# Side-chain changes in a minibinder against a Uma2 family endonuclease

The target is a Uma2 family endonuclease from *Crossiella equi*.

Target sequence: MSAAALDDDREDEPRIGPHTVENWLALDPRADGAVVELSLGYFVMTPAPSREHQQASYRLAKTLEAALDAAERPDLDFAQAVNVCVSAGLRTALIPDLVVLNTEAGSVYINAADLQLVVEIWSPGNKLAERETKLTSYAAAGVPFLWTVDQPDDLRALPVLTAYRLVDGRYEVDQKLEEPGDHTISAAPVPVVVDLAKLIQRR

Starting binder sequence: MSELDELIKKAIKEGFEDQYDAFKKIVKKTGNKELEEKLEELDEAMKKYRKNKNYENQQDAVYLFYLLIILLMREEEERRRRRR

The predicted pose of the binder on its target:
């Protein structure tokens, strides 16, 4: 039973911290699919991603890849769901849904200083405290661009994409996409053309 | 090393609950309304957690405590820049 500390509910009170980054990196995936992150040395869980979340993530990753290819930026790469060290000193590590990062960044554990863009895809289950804290922590880590994708309760409705630019340690909204069709986002390391309808496209 | 830095190190190493009252004092000294509003949110989350020590309540308190720390660090840095 050295696997995930949070999987044994029968006799344990929640013992979520304080932990080291090494303790967190050693966790096995949860059987229920919940994602475990580290915040101020405490394990914090986010809901297991839905099919719609994972499909939106994949389609947005294809969009980022196309934008990077078109911009001829061999110094940049992208990844989904990688471990990001936001602050070693504050024992904080997150797993953003997507990133654009420098190609020389680490493999298993990425320093936030190597990130150019973070994308968080929110579902209704992501509480406001989580959302505000993550945006503020990425801003404090100096990540130049951040996007949030708010998935609605109605799975047929378009998500809302908000693109932020870091200005003096705070994110400011640069662009908010709410309509279908191609829209170019400039709050990114390269121009990115996004069509919200493609993120929710069904066969 | 500042008073805030010492409290952060203690909170990380020993847990945030024991340091909570000291952080409240620092927030009140700032006079910063944003920080005071976040402290009120954290107070509510802490009361809820103390009443029912389940994982969800603890997680809410942890997020808000971490947020308060980030905002306090930003406030301290901004004050230093104004003094230059």
């Amino acid at each position: 039973m050295s696997a995930a500390a949070l999987d044994d509910d029968r006799e344990d009170e929640p013992r979520i911290g304080p932990h080291t980054v090494e303790n967190w990196l050693a966790l096995d995936p949860r059987a229920d699919g919940a994602v475990v992150e580290l915040s101020l040395g405490y394990f914090v869980m986010t809901p297991a991603p839905s099919r719609e979340h994972q499909q939106a993530s994949y389609r947005l990753a294809k969009t980022l890849e196309a934008a990077l290819d078109a911009a001829e930026r061999p110094d940049l790469d992208f990844a989904q769901a990688v471990n990001v060290c936001v602050s070693a000193g504050l024992r904080t590590a997150l797993i953003p849904d997507l990133v654009v990062l420098n190609t020389e960044a680490g493999s298993v554990y990425i320093n936030a200083a190597d990130l150019q863009l973070v994308v968080e895809i929110w579902s209704p289950g992501n509480k406001l405290a989580e959302r505000e804290t993550k945006l503020t922590s990425y801003a404090a880590a100096g990540v130049p661009f951040l996007w949030t994708v708010d998935q609605p309760d109605d799975l047929r409705a378009l998500p809302v994409l908000t693109a932020y630019r870091l200005v003096d340690g705070r994110y400011e909204v640069d662009q908010k996409l709410e309509e279908p069709g191609d829209h170019t986002i400039s709050a990114a390391p390269v121009p990115v053309v996004v069509d919200l309808a493609k993120l929710i496209q069904r066969r | 090393m500042s008073e805030l830095d010492e409290l952060i190190k203690k909170a990380i190493k020993e847990g945030f609950e024991d340091q909570y009252d000291a952080f409240k004092k620092i927030v009140k000294k700032t006079g910063n309304k944003e920080l005071e509003e976040k402290l009120e949110e954290l107070d509510e989350a802490m009361k809820k957690y103390r009443k029912n020590k389940n994982y969800e309540n603890q997680q809410d308190a942890v997020y808000l405590f971490y947020l308060l720390i980030i905002l306090l660090m930003r406030e301290e840095e901004e004050r230093r820049r104004r003094r230059r």

All structures and changes in binding described here are computed predictions, not measurements.

## Round 1: I69L+E78P

On the binder's fourth helix, Ile69 rests against the target's Leu40, and Glu78 forms a salt bridge with its Arg170. I69L+E78P is likely a wash. Leucine keeps the hydrophobic contact and proline loses the bridge, which appears dispensable. The starting design remains the template for further changes.

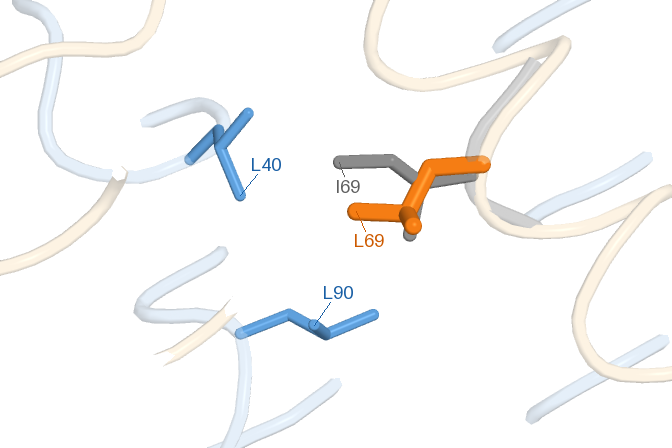
I69L near Leu40 and Leu90, with the old side chain gray, the new one orange and target residues blue. Throughout, dashed lines are the polar contacts of just the one model drawn; a bond that most other predictions lack is treated as absent in the text.

## Round 2: E34I+E56D

Glu34, in helix 3, grazes the target's Arg170, while Glu56, in helix 4, has no stable partner. The model suggests that E34I+E56D does not affect recognition. Ile34 makes no lasting contact and Asp56 only brushes the target's Lys127, so little is exchanged.

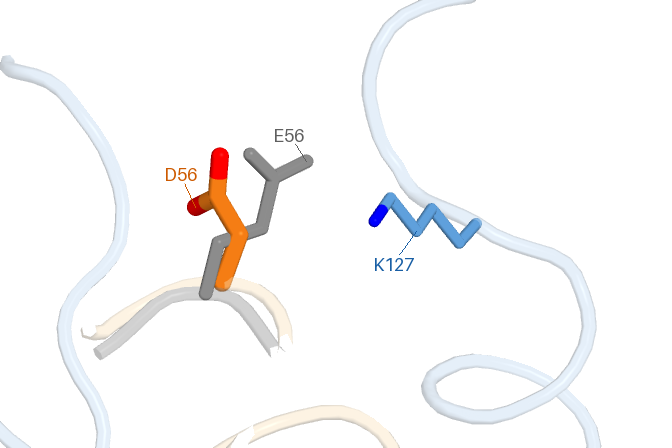
E56D near the target's Lys127.

## Round 3: E34Y+R74W

Glu34 changes again, along with Arg74 of helix 4, which lies against the target's like-charged Arg170. The variant's predicted binding parallels the template's. Tyr34 hydrogen-bonds to the target's Glu132, and Trp74 covers its Thr136, Ala139, Ala140 and Arg170. Loss of the binder's Glu78 salt bridge may offset these gains.

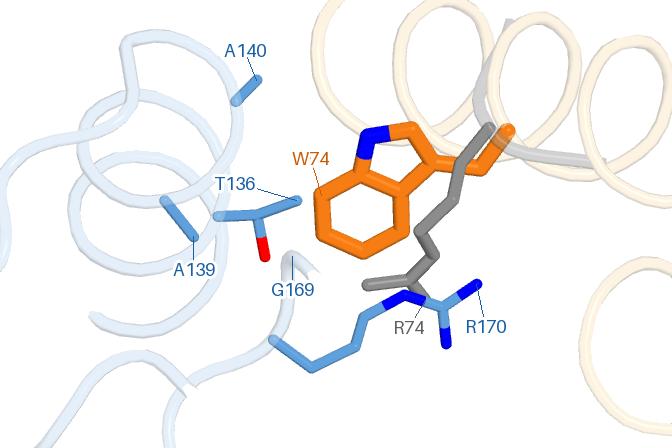
R74W beside the target's Thr136, Ala139, Ala140 and Arg170.

## Round 4: Y63I+I70L

In helix 4, Tyr63 touches the target's Val44, Ala129, Glu130 and Thr133, and Ile70 touches its Thr136 and Ser137. Predicted binding under Y63I+I70L is improved, and this variant becomes the template. Both new residues keep the same partners, so the contacts do not explain the gain. They may fit the target's helix more closely, but neither can be credited alone.

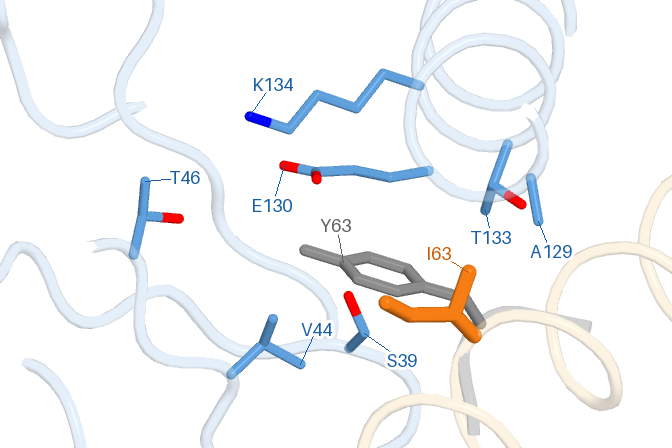
Y63I among the target's Val44, Ala129, Glu130 and Thr133.

## Round 5: Y55V+Q59A

Early in helix 4, Tyr55 skims the target's Arg15, while Gln59 meets its Val44 and hydrogen-bonds to the Met45 backbone. Y55V+Q59A likely makes no real difference. Val55 loses contact and Ala59 retains only Val44, suggesting that the hydrogen bond is not essential.

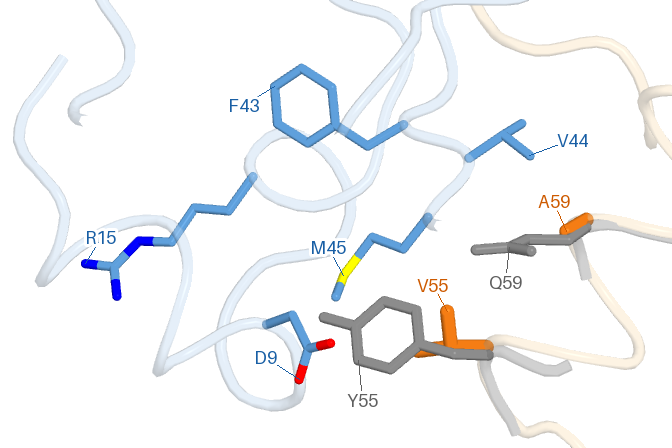
Y55V+Q59A near the target's Arg15, Val44 and Met45.

## Round 6: E78S+R81E

Near the binder's C-terminus, Glu78 and Arg81 form salt bridges with the target's Arg170 and Asp168, respectively. The model suggests that E78S+R81E leaves recognition unchanged. Both bridges vanish, while the binder's Arg74 gains a hydrogen bond to the target's Gly169 backbone. Such peripheral ion pairs probably contribute little because water competes for them.

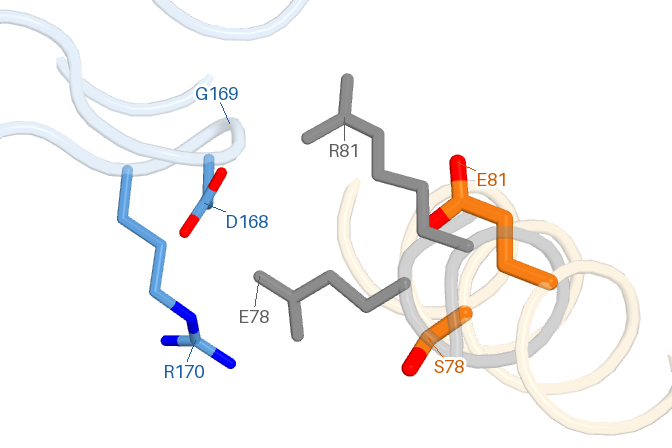
E78S+R81E near the target's Asp168, Gly169 and Arg170.

## Round 7: F16L+L67Q

Phe16, in helix 2, lies on the target's Tyr42, and Leu67, in helix 4, spans its Glu132, Thr133 and Thr136. This variant's predicted binding underperforms the template's. Leu16 reaches both Leu40 and Tyr42, but Gln67 retains only Thr133. Reduced nonpolar cover of the target's helix is a plausible cause, as is loss of the aromatic ring.

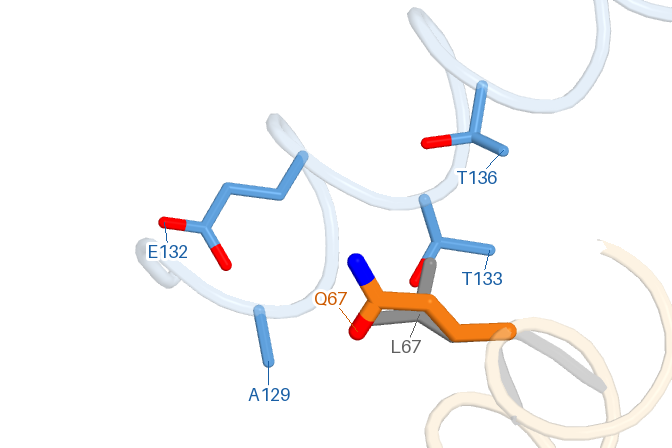
L67Q facing the target's Glu132, Thr133 and Thr136.

## Round 8: K13G+Y49H

Lys13 of helix 1 and Tyr49 of helix 3 only graze the target, at Pro18 and Ile16, respectively. Under K13G+Y49H, computed binding is preserved. Neither replacement holds a contact, consistent with both positions being marginal.

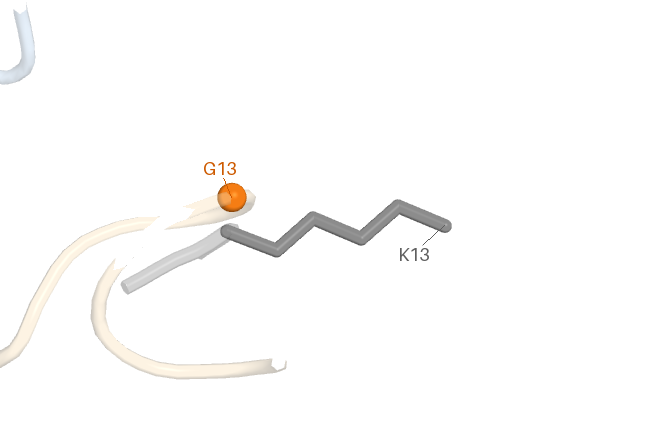
K13G, with no target residue close enough to draw.

## Round 9: K13I+K38N+Q59I+Y66T

Lys13 and Gln59 change alongside Lys38 of helix 3, which pairs with the target's Glu132. Tyr66, in helix 4, touches the target's Leu40, Thr92 and Thr133 and hydrogen-bonds to Ser137. The combination is likely neutral. Ile13 loses contact and Asn38 loses the bridge, but Ile59 meets the target's Ile16 and Val44. Thr66 keeps Thr133 and hydrogen-bonds to Ser39. Losses and gains may cancel.

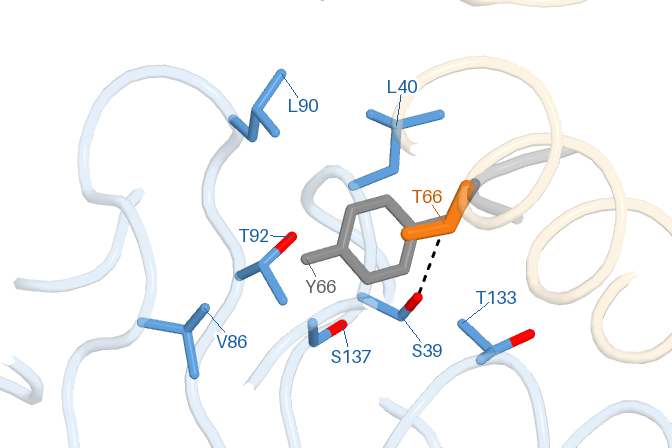
Y66T among the target's Ser39, Leu40, Thr92, Thr133 and Ser137.

## Round 10: Q58R+V62N

In helix 4, Gln58 touches the target's Ile16, and Val62 its Ser39 and Tyr42. The model suggests that Q58R+V62N has no net effect on recognition. Arg58 keeps Ile16 and Asn62 keeps Tyr42. Several other contacts loosen, without an evident cost.

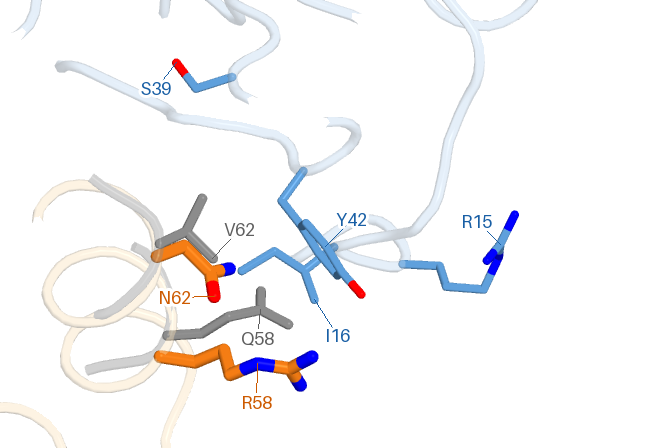
Q58R+V62N near the target's Ile16, Ser39 and Tyr42.

## Round 11: E56K+D60N+Y66I+R81M

In the template, Glu56 and Asp60 both pair with the target's Lys127. They change together with the broadly contacting Tyr66 and with Arg81, partner of the target's Asp168. The variant is predicted to match the template in binding. All these salt bridges disappear, while Ile66 settles against the target's Ser39, Leu40, Tyr42 and Thr133. Nonpolar packing may compensate, or the bridges may be worth little.

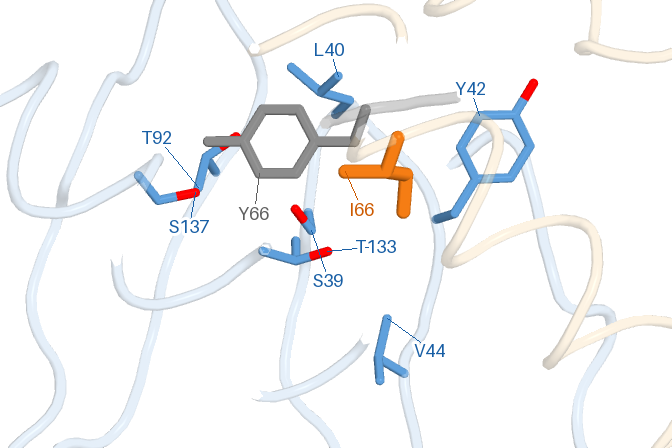
Y66I beside the target's Ser39, Leu40, Tyr42 and Thr133.

## Round 12: E34L+Y55E

Glu34 now sits near the target's like-charged Glu132, and Tyr55 skims its Arg15. Expected binding under E34L+Y55E is maintained. Leu34 has no stable partner, while Glu55 pairs with Arg15 and touches the target's Ile16. Better charge matching at these edges seems to add little.

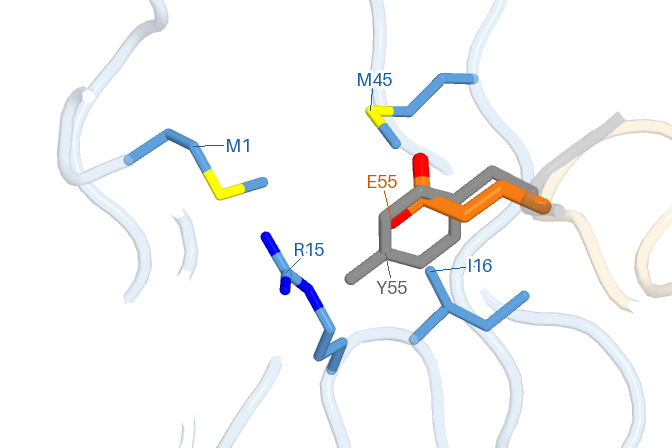
Y55E near the target's Arg15 and Ile16.

## Round 13: F16Y+E34Q+Y49A+L70M

Phe16 contacts the target's Tyr42, and Leu70 its Thr136 and Ser137, whereas Glu34 and Tyr49 are peripheral. Changing all four is likely a setback. Tyr16 and Met70 keep their partners, Tyr16 adding a backbone hydrogen bond, while Gln34 and Ala49 hold none. The contacts offer no clear explanation, though earlier tolerance at 34 and 49 casts suspicion on 16 and 70.

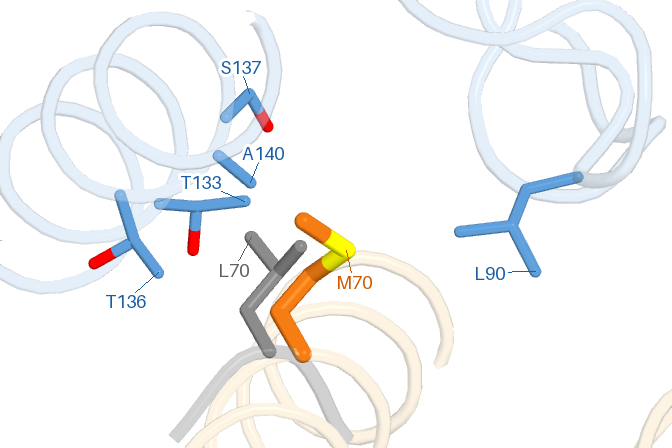
L70M beside the target's Thr136 and Ser137.

## Round 14: I12L+D18A+Q58R+M73Q

Ile12, in helix 1, lies against the target's Leu40, Leu90 and Arg91, while Asp18, in helix 2, has no partner. Gln58 touches the target's Ile16, and Met73, in helix 4, its Leu90. The model suggests that these changes enhance recognition, and the variant becomes the template.

Leu12 keeps Leu40 and Arg91, adding a backbone hydrogen bond to the latter. Arg58 hydrogen-bonds to the target's Pro14 backbone and lies along Ile16 and Tyr42. Ala18 remains free and Gln73 largely leaves Leu90, which the binder's Ile8 and Ile69 now cover. Better seating against these loops may explain the gain, but no change is isolated, and Q58R brought no net benefit alongside V62N.

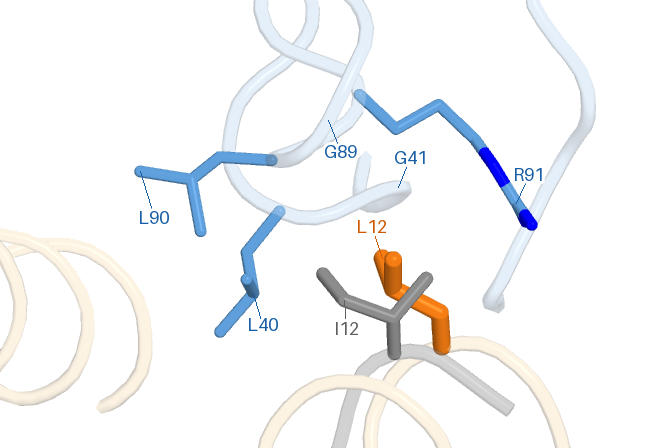
I12L among the target's Leu40, Leu90 and Arg91.

## Round 15: L12S+L64I+I69V+E78N

Leu12 and Ile69 share the target's Leu40, with Ile69 also on Leu90. Leu64, in helix 4, meets the target's Ala129, and Glu78 its Arg170. The variant's predicted binding falls short of the template's. Ser12 hydrogen-bonds to the target's Gly89 backbone but leaves Leu40, and the other replacements only graze their partners. Thinner hydrophobic packing is the likely cause, since earlier rounds tolerate losing the Glu78 bridge.

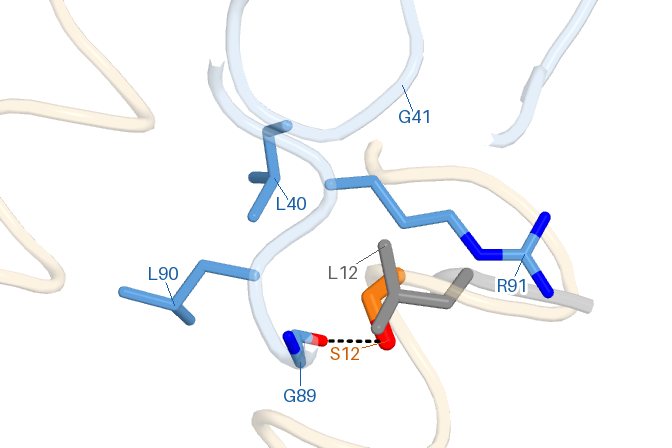
L12S near the target's Leu40, Gly89, Leu90 and Arg91.

## Round 16: Y49F+Y55F

Tyr49 has no stable contact in this template, while Tyr55 rests on the target's Glu13, Pro14 and Met45. Predicted binding under Y49F+Y55F is severely impaired. Phe49 remains free, but Phe55 appears at the target's Leu135, Tyr164 and Tyr171, indicating a different pose. Why removing two hydroxyls has this effect is unclear, since the previous template tolerates larger changes at both positions.

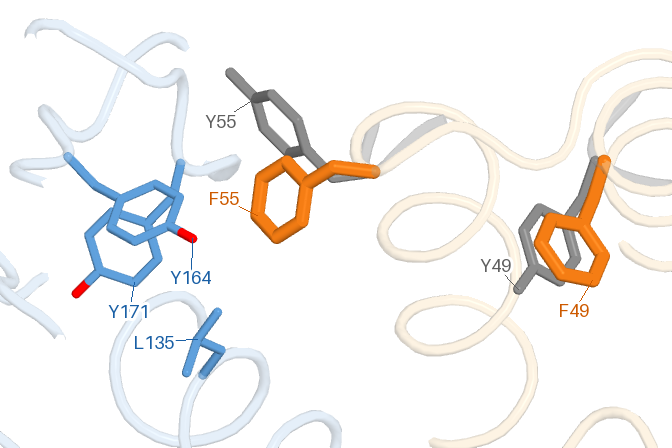
Y49F+Y55F with the target's Leu135, Tyr164 and Tyr171, the old binder laid onto the new pose.

## Round 17: L12K+K38N+Q59F+F65L

Leu12 and Phe65, the latter in helix 4, both contact the target's Leu40. Lys38 pairs with its Glu132, and Gln59 meets its Val44 and Met45. The combination is likely a major setback. The model cannot place the binder reliably, so new contacts are unknown. Charge beside Leu40, reduced bulk at 65 or crowding at 59 could each contribute, whereas K38N is tolerated in round 9.

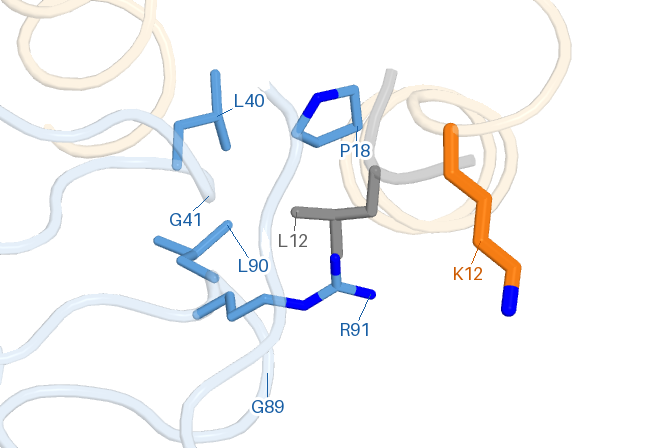
L12K near the target's Leu40, Leu90 and Arg91, the variant laid onto the earlier design's pose.

## The resulting design

The best design comes from round 14 and carries I12L+D18A+Q58R+Y63I+I70L+M73Q. It is predicted to bind better than the start, with a confidently modelled interface.

Final binder sequence: MSELDELIKKALKEGFEAQYDAFKKIVKKTGNKELEEKLEELDEAMKKYRKNKNYENRQDAVILFYLLILLLQREEEERRRRRR

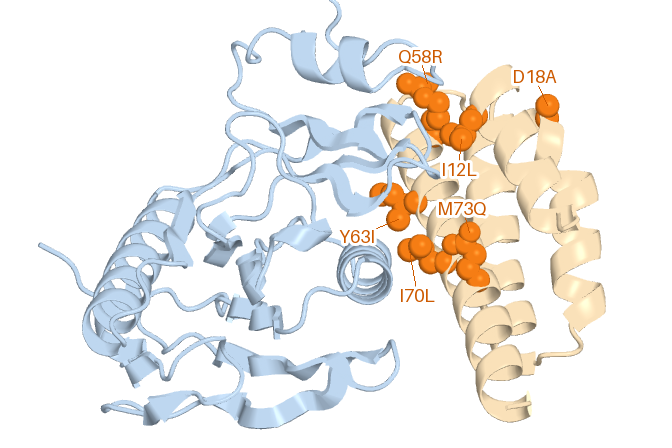
The final complex, with the target pale blue, the binder pale orange and side chains that differ from the start as orange spheres.

## What the target asks of a binder

The predictions favor nonpolar packing on two neighboring target surfaces, although the combined changes leave individual preferences uncertain. Around the target's Leu40, Tyr42 and Leu90, they favor the binder's Leu12, Phe16, Phe65 and an isoleucine or leucine at 69. Along the target's helix, from Ala129 to Ser137, they favor aliphatic residues: Ile63, Leu64, Leu67 and Leu70. The binder's Tyr66 spans both surfaces but accepts threonine or isoleucine in combination, and its Arg58 offers a hydrogen bond to the target's Pro14 backbone.

Peripheral salt bridges appear negotiable. The predictions argue against polar residues at binder positions 12 and 67, replacing Phe16, shrinking the side chains around the target's Leu40, and exchanging both Tyr49 and Tyr55 for phenylalanine.